The target was a hemerythrin family protein from Rhodospirillales.

Target sequence: MTLARWSDSLALGVDVIDADHRRLFDAINRLHFLDNADENVPTLANALGDVLDYTRSHFQREEMLMRLAGYPGYAAHCALHRKATEQAAQWEARCLADPTSARVRIFAEALSDWLLAHVQKEDMKLKPYVQRLQEVQSSSPEAA

Starting nanobody (VHH), numbered sequentially along the chain, as is the target: EVQLVESGGGLVQAGGSLRLSCVASGISLRNGRLAWYRQPPGNERDWVATIVLDSPNYADSVKGRFTVSRDNAKNTLYLQMNSLEPEDTATYYCWDLRRNIWGQGTLVTVSS

Computed backbone of the complex, before any changes:
């Protein structure tokens, strides 16, 4: 069983966003490996909730970066975040109604696949805009 | 102090409707993972509905008849119960799943 892991090839070059992605891959992996002793509703609700709430928080930071960088795909990218959030909340609600480690593993696998694809295919489109923003900031003598 | 307080229970004839409320104090329900459970007389608590953000999930026995919702401004979870049947007779509880906090319950009696 192999879930996606962080690699430096996924980096956008923005510390807070790259740290978010690394932490999300780690959190999804921990969720996947919860054992049967953790199959009680409050424990699973906290584990699932932590991942979803952090994902939403990360989306807000990433969307702010897109605005600052002048990314022209902003509206479409935000729509992808909204759809992912809705799908994850639906799955969380189903998991909490009948919580098993098997259901949680299936959710973790789906979220891992989505995150890797989203970072590789959608977030990487931000990279040239982020690089240009950073170049302007570092080349401004006193504005920097 | 953290509390969940249910209200809106009572006696209703079969086919009728009731809306239950669960008011939270000391905590915010905004990002809560919240559920309704019910305990029929002499039986165990049964799951009724769960809501995560705006995404509800329902027990098969209540789908299409019951609706769970949350009003963040009033810090209140609702259960709208339509087409009530005598087997819906139970004490209804709200539950904050993450904090593991239950309300005291509100009794619903559905007569034939």
């Amino acid at each position: 069983m192999t879930l996606a892991r962080w690699s430096d090839s996924l980096a956008l070059g923005v510390d807070v966003i790259d740290a978010d992605h690394r932490r999300l891959f780690d959190a999804i992996n921990r969720l996947h490996f919860l054992d049967n002793a953790d199959e009680n509703v409050p424990t699973l609700a906290n584990a699932l909730g932590d991942v979803l709430d952090y994902t939403r928080s990360h989306f807000q930071r990433e969307e702010m970066l897109m605005r600052l960088a002048g990314y022209p795909g902003y509206a479409a990218h935000c729509a992808l975040h909204r759809k992912a959030t809705e799908q994850a909340a639906q799955w969380e609600a189903r998991c909490l109604a009948d919580p098993t480690s098997a259901r949680v593993r299936i959710f973790a696998e789906a979220l891992s696949d989505w995150l890797l694809a989203h970072v590789q295919k959608e977030d990487m489109k931000l990279k040239p805009y982020v690089q240009r923003l950073q170049e302007v900031q570092s080349s401004s003598p006193e504005a920097a | 102090e953290v509390q969940l307080v249910e209200s809106g229970g009572g006696l209703v004839q079969a086919g009728g409707s009731l809306r239950l409320s669960c008011v939270a104090s000391g905590i915010s329900l905004r990002n809560g993972r919240l559920a309704w459970y019910r305990q029929p007389p002499g039986n165990e608590r049964d799951w009724v509905a769960t809501i995560v953000l705006d995404s509800p999930n329902y027990a098969d026995s209540v789908k299409g008849r019951f609706t769970v919702s949350r009003d963040n401004a009033k810090n209140t979870l609702y259960l709208q119960m339509n087409s009530l049947e005598p087997e819906d007779t139970a004490t209804y509880y709200c539950w904050d799943l993450r904090r593991n906090i239950w309300g005291q319950g509100t009794l619903v009696t559905v007569s034939s």

All structures were computed, and the effect of each edit was inferred from those predictions rather than measured.

## Variant 1: R33Q

The CDR1 edit R33Q weakened the modelled interaction relative to the starting design. The binder's R33 had formed salt bridges with target D53 and E92 and rested against E92 and L96. Glutamine kept the L96 contact, hydrogen-bonded to E92, and gained packing and a backbone hydrogen bond at target A45. Elsewhere, the binder's R98 lost its hydrogen bond to the backbone of target N46. The neutral amide apparently recovered only part of what the charged side chain had supplied, and the starting design remained the current lead.

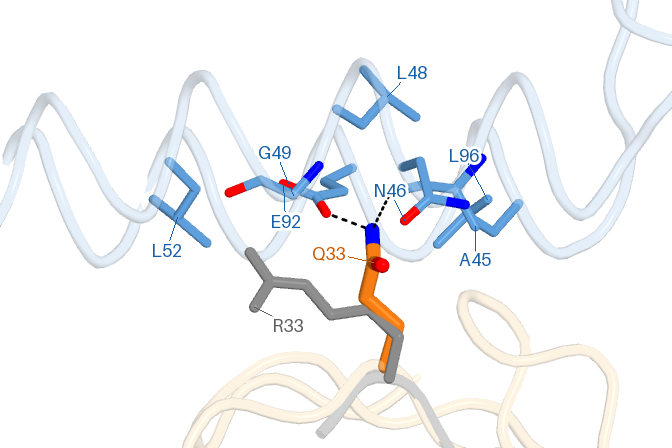
R33Q, with the old side chain in gray, the new one in orange, and target residues including A45, E92 and L96 in blue. These views use one predicted model apiece and draw its polar contacts as dashes; some don't hold up in repeat predictions, and the text doesn't count them.

## Variant 2: R98L

Predicted affinity decreased sharply with R98L in CDR3. In the current lead, R98 lay along target A45, N46 and G49, hydrogen-bonded to N46, and formed salt bridges with D50 and D53. The leucine variant could not be placed reliably on the target. Leucine has neither a charge nor side-chain hydrogen-bond donors, so the loss of this polar network was a likely contributor.

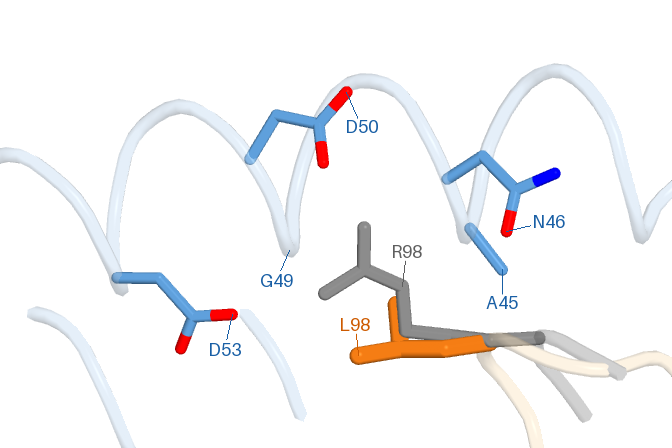
R98L beside target A45, N46, G49, D50 and D53.

## Variant 3: L53E

With L53E in CDR2, the modelled interaction became much weaker. The binder's L53 had packed against target R56 and A89, whereas the glutamate variant had no dependable binding geometry. A nearby arginine might seem to invite an acid, but leucine had offered it a nonpolar surface. Glutamate probably sacrificed that packing and brought a charge that was costly to shield from water.

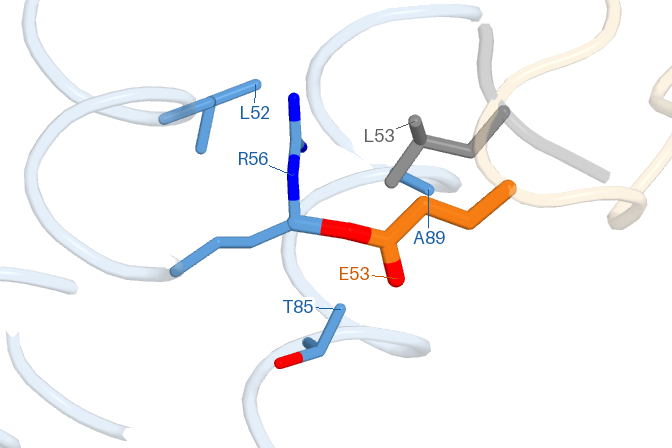
L53E among target L52, R56, T85 and A89.

## Variant 4: S55L/R98N

Combining S55L in CDR2 with R98N in CDR3 greatly decreased predicted affinity. The binder's small S55 had sat against target A89 and Q90, and R98 had engaged N46 and the acidic pair D50 and D53. No convincing complex emerged for the variant. Asparagine is shorter than arginine and cannot form salt bridges, while leucine needs more room than serine, but this variant could not separate their effects.

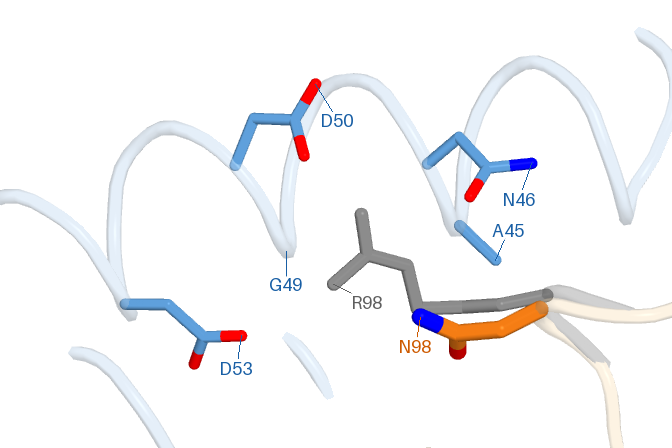
R98N near target N46, D50 and D53, with the variant superimposed on the earlier design's pose.

## Variant 5: W95Y

The CDR3 edit W95Y left predicted affinity essentially unchanged. The binder's tryptophan had covered target V41 and P42, while the smaller tyrosine ring only grazed P42. Losing this packing at no evident cost suggested that it contributed little. The variant offered no gain, so W95 was retained.

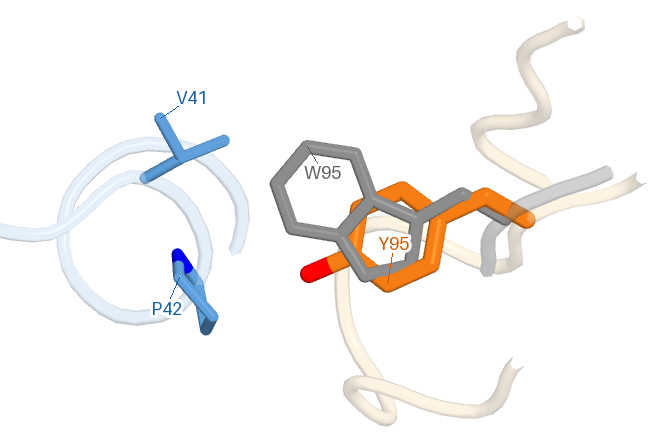
W95Y next to target V41 and P42.

## Variant 6: L97D

The modelled interaction weakened drastically when L97D was introduced into CDR3. The binder's L97 had lain against target V41 and L96, and with aspartate the nanobody's placement became uncertain. These nonpolar target side chains offer a carboxylate neither a countercharge nor a hydrogen bond, which probably made the patch a poor setting for an acid.

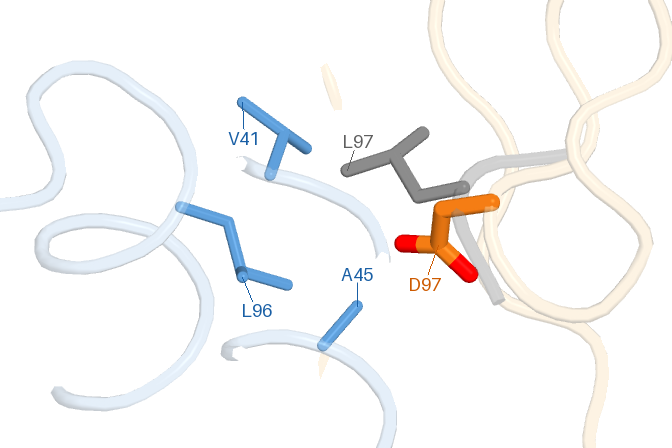
L97D near target V41, A45 and L96, with the variant overlaid on the earlier design's pose.

## Variant 7: N57Y

N57Y in CDR2 increased predicted affinity. The binder's asparagine had touched target A93 and R94, and tyrosine kept those contacts while extending to target A97, a turn farther along the helix. A broad aromatic ring can cover alanine methyl groups and the aliphatic stem of an arginine, so the added coverage plausibly explained the gain. This variant became the current lead, and Y57 was carried forward.

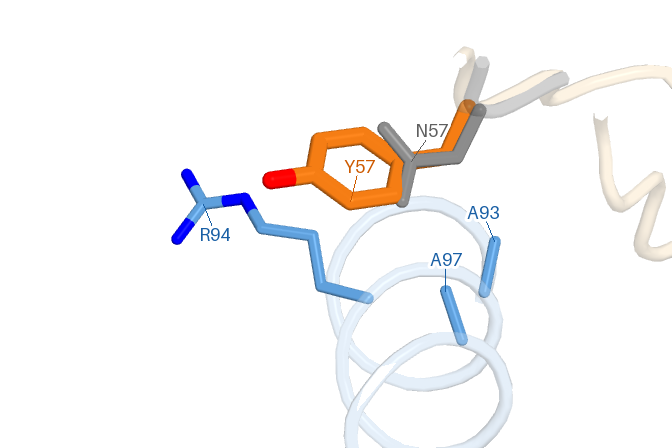
N57Y alongside target A93, R94 and A97.

## Variant 8: S55L

Applied alone to the current lead, S55L made the modelled interaction far weaker. The binder's serine had fitted against target A89 and Q90, but leucine met only Q90. The larger side chain thus covered less of the helix, suggesting that CDR2 approached too closely here to accommodate it. This edit could also have contributed to the decline of S55L/R98N.

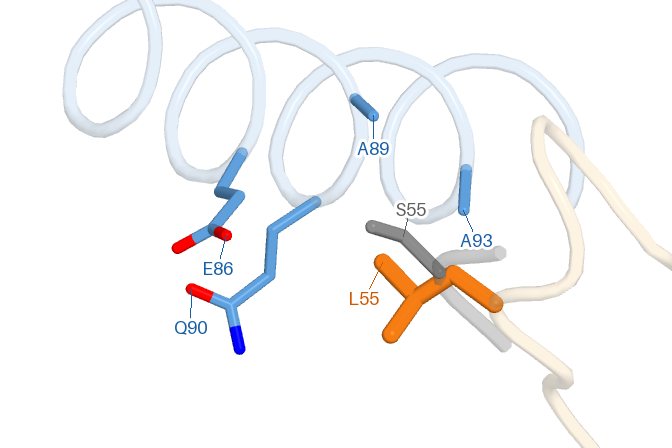
S55L facing target E86, A89, Q90 and A93.

## Variant 9: S55F/L97F

A large decrease in predicted affinity followed S55F/L97F. The binder's F55 touched target E86 and A89 in place of A89 and Q90, while F97 kept target L96 but exchanged V41 for A45. The disturbance spread to unedited binder residues, as L53 lost contact with target A89 and W95 with P42. Crowding at position 55 would agree with the S55L result, although neither phenylalanine was tested alone and either could have contributed.

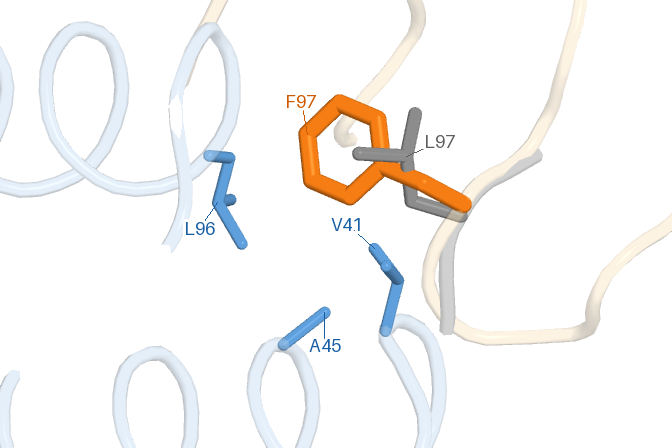
The L97F edit of this variant, with target V41, A45 and L96.

## Variant 10: W95Y

W95Y, now made in the lead carrying Y57, again had no appreciable effect on the modelled interaction. As before, the binder's tryptophan had packed against target V41 and P42, and tyrosine merely brushed P42. Agreement between the two backgrounds supported a minor role for this packing, and the current lead kept W95.

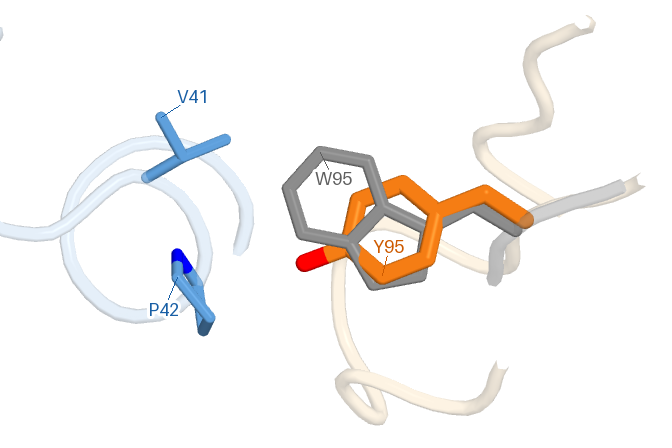
W95Y in the Y57 background, beside target V41 and P42.

## Variant 11: R98I

Predicted affinity decreased with R98I. Isoleucine still packed against target A45 and N46, and the binder's backbone kept its hydrogen bond to N46. The other hydrogen bonds to N46, the G49 contact and the salt bridges with D50 and D53 disappeared. Isoleucine therefore seemed to replace part of arginine's nonpolar stem but none of its charged tip. The contacts did not explain why this loss was milder than that of R98L in the starting design.

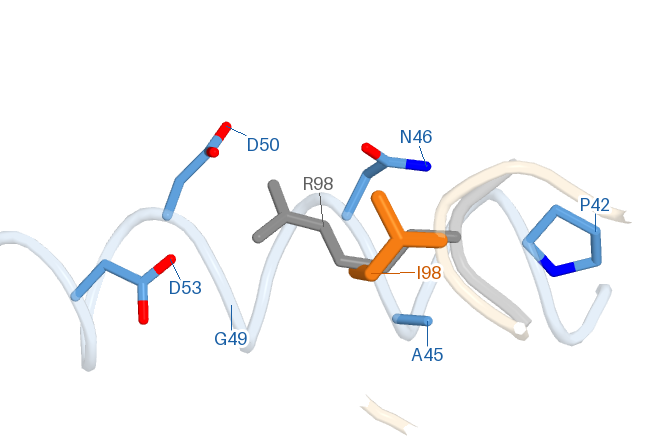
R98I with target A45, N46, G49, D50 and D53.

## Variant 12: V52Y/R98N

V52Y in CDR2, together with R98N, produced a much weaker modelled interaction. The binder's V52 had nestled against target A89, E92 and A93, and R98 had supplied the salt bridges to D50 and D53. The prediction settled on no credible arrangement for the variant. Tyrosine may have been too large for the valine's site, but the removal of R98, which had been costly in every variant so far, could have sufficed.

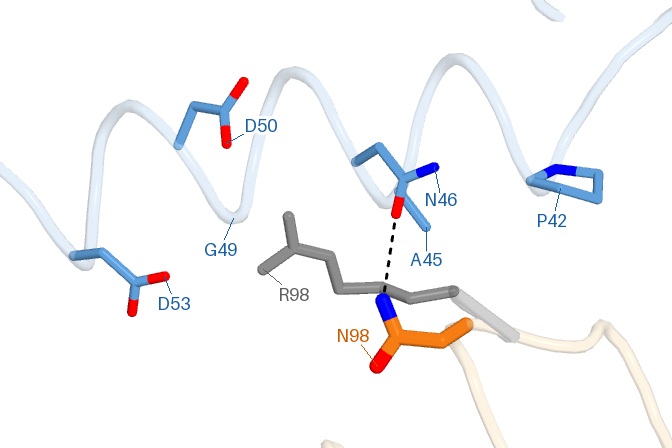
The R98N edit of this variant, near target N46, D50 and D53.

## Variant 13: R33W

R33W decreased predicted affinity by a wide margin. In the current lead, the binder's R33 packed against target G49, E92 and L96 and paired with the charges of D53 and E92. The variant adopted a different pose, with W33 against target V14, V16 and L68, away from the original site. The bulky, uncharged indole may have fitted poorly in the arginine's space, and the hydrophobic contacts it found elsewhere did not compensate.

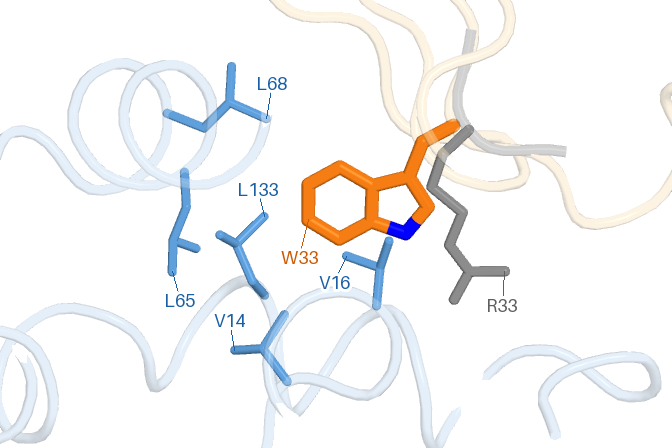
R33W near target V14, V16 and L68, with the previous binder superimposed on the new pose.

## Variant 14: R33N

The modelled interaction was also far weaker with R33N. Where the binder's arginine had reached target D53 and E92 and lain against L96, asparagine yielded no trustworthy pose. It offers an amide like that of glutamine, which had hydrogen-bonded to E92, but on a shorter stem. Insufficient reach may therefore have compounded the loss of charge.

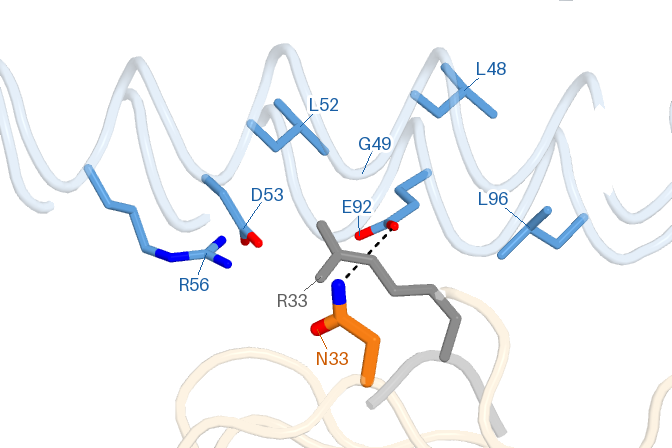
R33N among target G49, D53, E92 and L96.

## Variant 15: N31D/Y57A

Predicted affinity held about steady with N31D in CDR1 and Y57A in CDR2. At binder position 31, a hydrogen bond to target R56 became a salt bridge. At position 57, alanine kept target A93 but gave up tyrosine's contacts with R94 and A97. An electrostatic gain may have offset a packing loss, although both effects could simply have been small. Neither edit was carried forward.

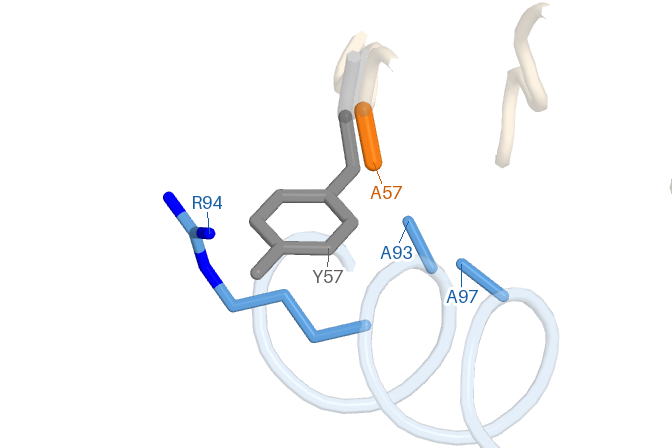
The Y57A edit of this variant, with target A93, R94 and A97.

## Variant 16: R33L

R33L caused a steep decrease in predicted affinity. The binder's R33 had combined packing against target G49 and L96 with salt bridges to D53 and E92, and the leucine variant had no well-defined placement. Leucine could in principle suit L96, but it offers no polar partner to the nearby acids. Hydrophobicity alone appeared insufficient at this position.

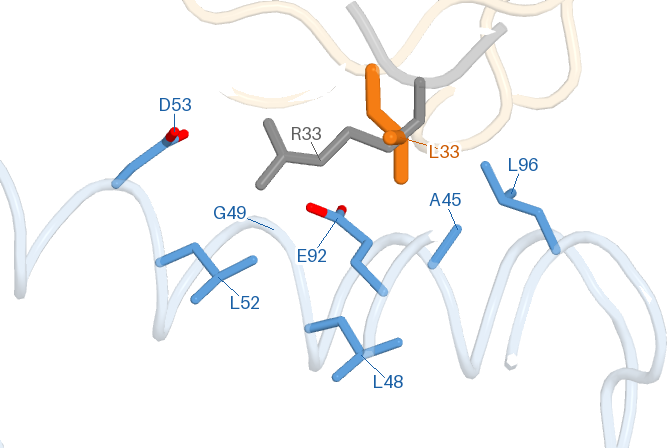
R33L surrounded by target L48, G49, D53, E92 and L96.

## Variant 17: R33Y/L97Y

The modelled interaction grew stronger with R33Y/L97Y. The binder's Y33 gave up the salt bridges but kept the packing against target G49, E92 and L96, added L48, and hydrogen-bonded to E92. Y97 retained target V41 and L96 and added A45. The binder's R98 lost its hydrogen bond to the backbone of target N46.

A positive charge at position 33 was thus dispensable in this combination. Tyrosine joins a flat packing surface to a distant hydroxyl, which may have met that site's nonpolar and polar needs together, while the ring at position 97 covered more of the adjoining patch. Neither edit was tested alone, so the gain belonged to the pair, and both entered the current lead.

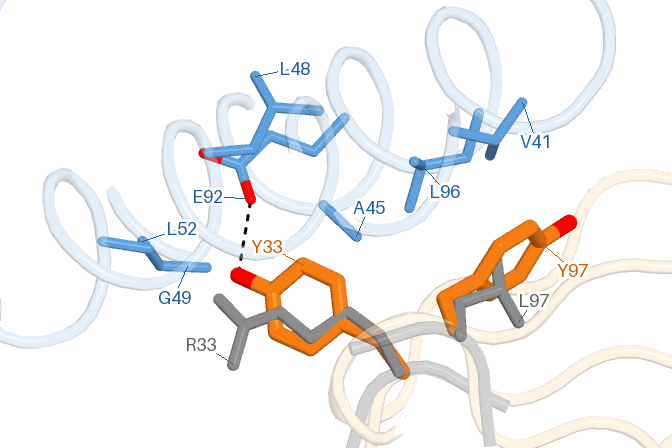
R33Y/L97Y with target V41, A45, L48, G49, E92 and L96.

## Variant 18: Y57Q

Y57Q made the modelled interaction much weaker. The binder's tyrosine had spanned target A93, R94 and A97, and the glutamine variant could not be positioned with confidence. A flexible amide probably covered this surface less well than a ring. The contacts did not account for the size of the decline, however, since asparagine and, alongside N31D, alanine had been tolerated in earlier backgrounds. Y57 was retained.

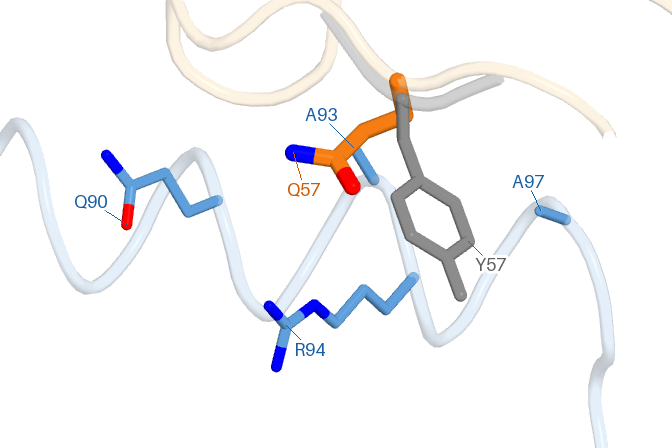
Y57Q near target Q90, A93, R94 and A97, with the variant overlaid on the earlier design's pose.

## Final design

The best design overall was variant 17, which carried R33Y/N57Y/L97Y. Its predicted affinity was far higher than that of the starting nanobody, and its interface was modelled with confidence.

Final sequence: EVQLVESGGGLVQAGGSLRLSCVASGISLRNGYLAWYRQPPGNERDWVATIVLDSPYYADSVKGRFTVSRDNAKNTLYLQMNSLEPEDTATYYCWDYRRNIWGQGTLVTVSS

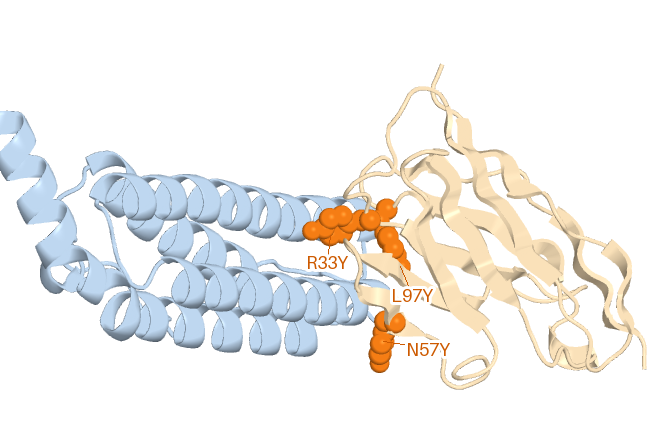
The final complex, with the target in pale blue, the binder in pale orange, and the side chains changed by R33Y/N57Y/L97Y as orange spheres.

## What the target favored

The predictions favored broad packing across the target's helices, with polar groups placed to meet its acidic residues. Binder position 98 was best served by arginine, reaching past target N46 to D50 and D53. Position 33 appeared to need a long side chain that packed against target L96 and offered a polar tip to E92. Arginine did this, as did tyrosine in the preferred pairing with Y97, which covered target V41, A45 and L96. In CDR2, the predictions favored tyrosine at position 57 over target A93, R94 and A97, nonpolar leucine at 53 against target R56 and A89, and small serine at 55. The binder's V52 also sat against this helix but was never varied alone, and position 95 accepted either tryptophan or tyrosine.

The changes to avoid, by these predictions, were removing the binder's R98, placing acids at 53 or 97, adding bulk at 55, using glutamine at 57, and putting leucine, tryptophan, asparagine or, less severely, glutamine at 33.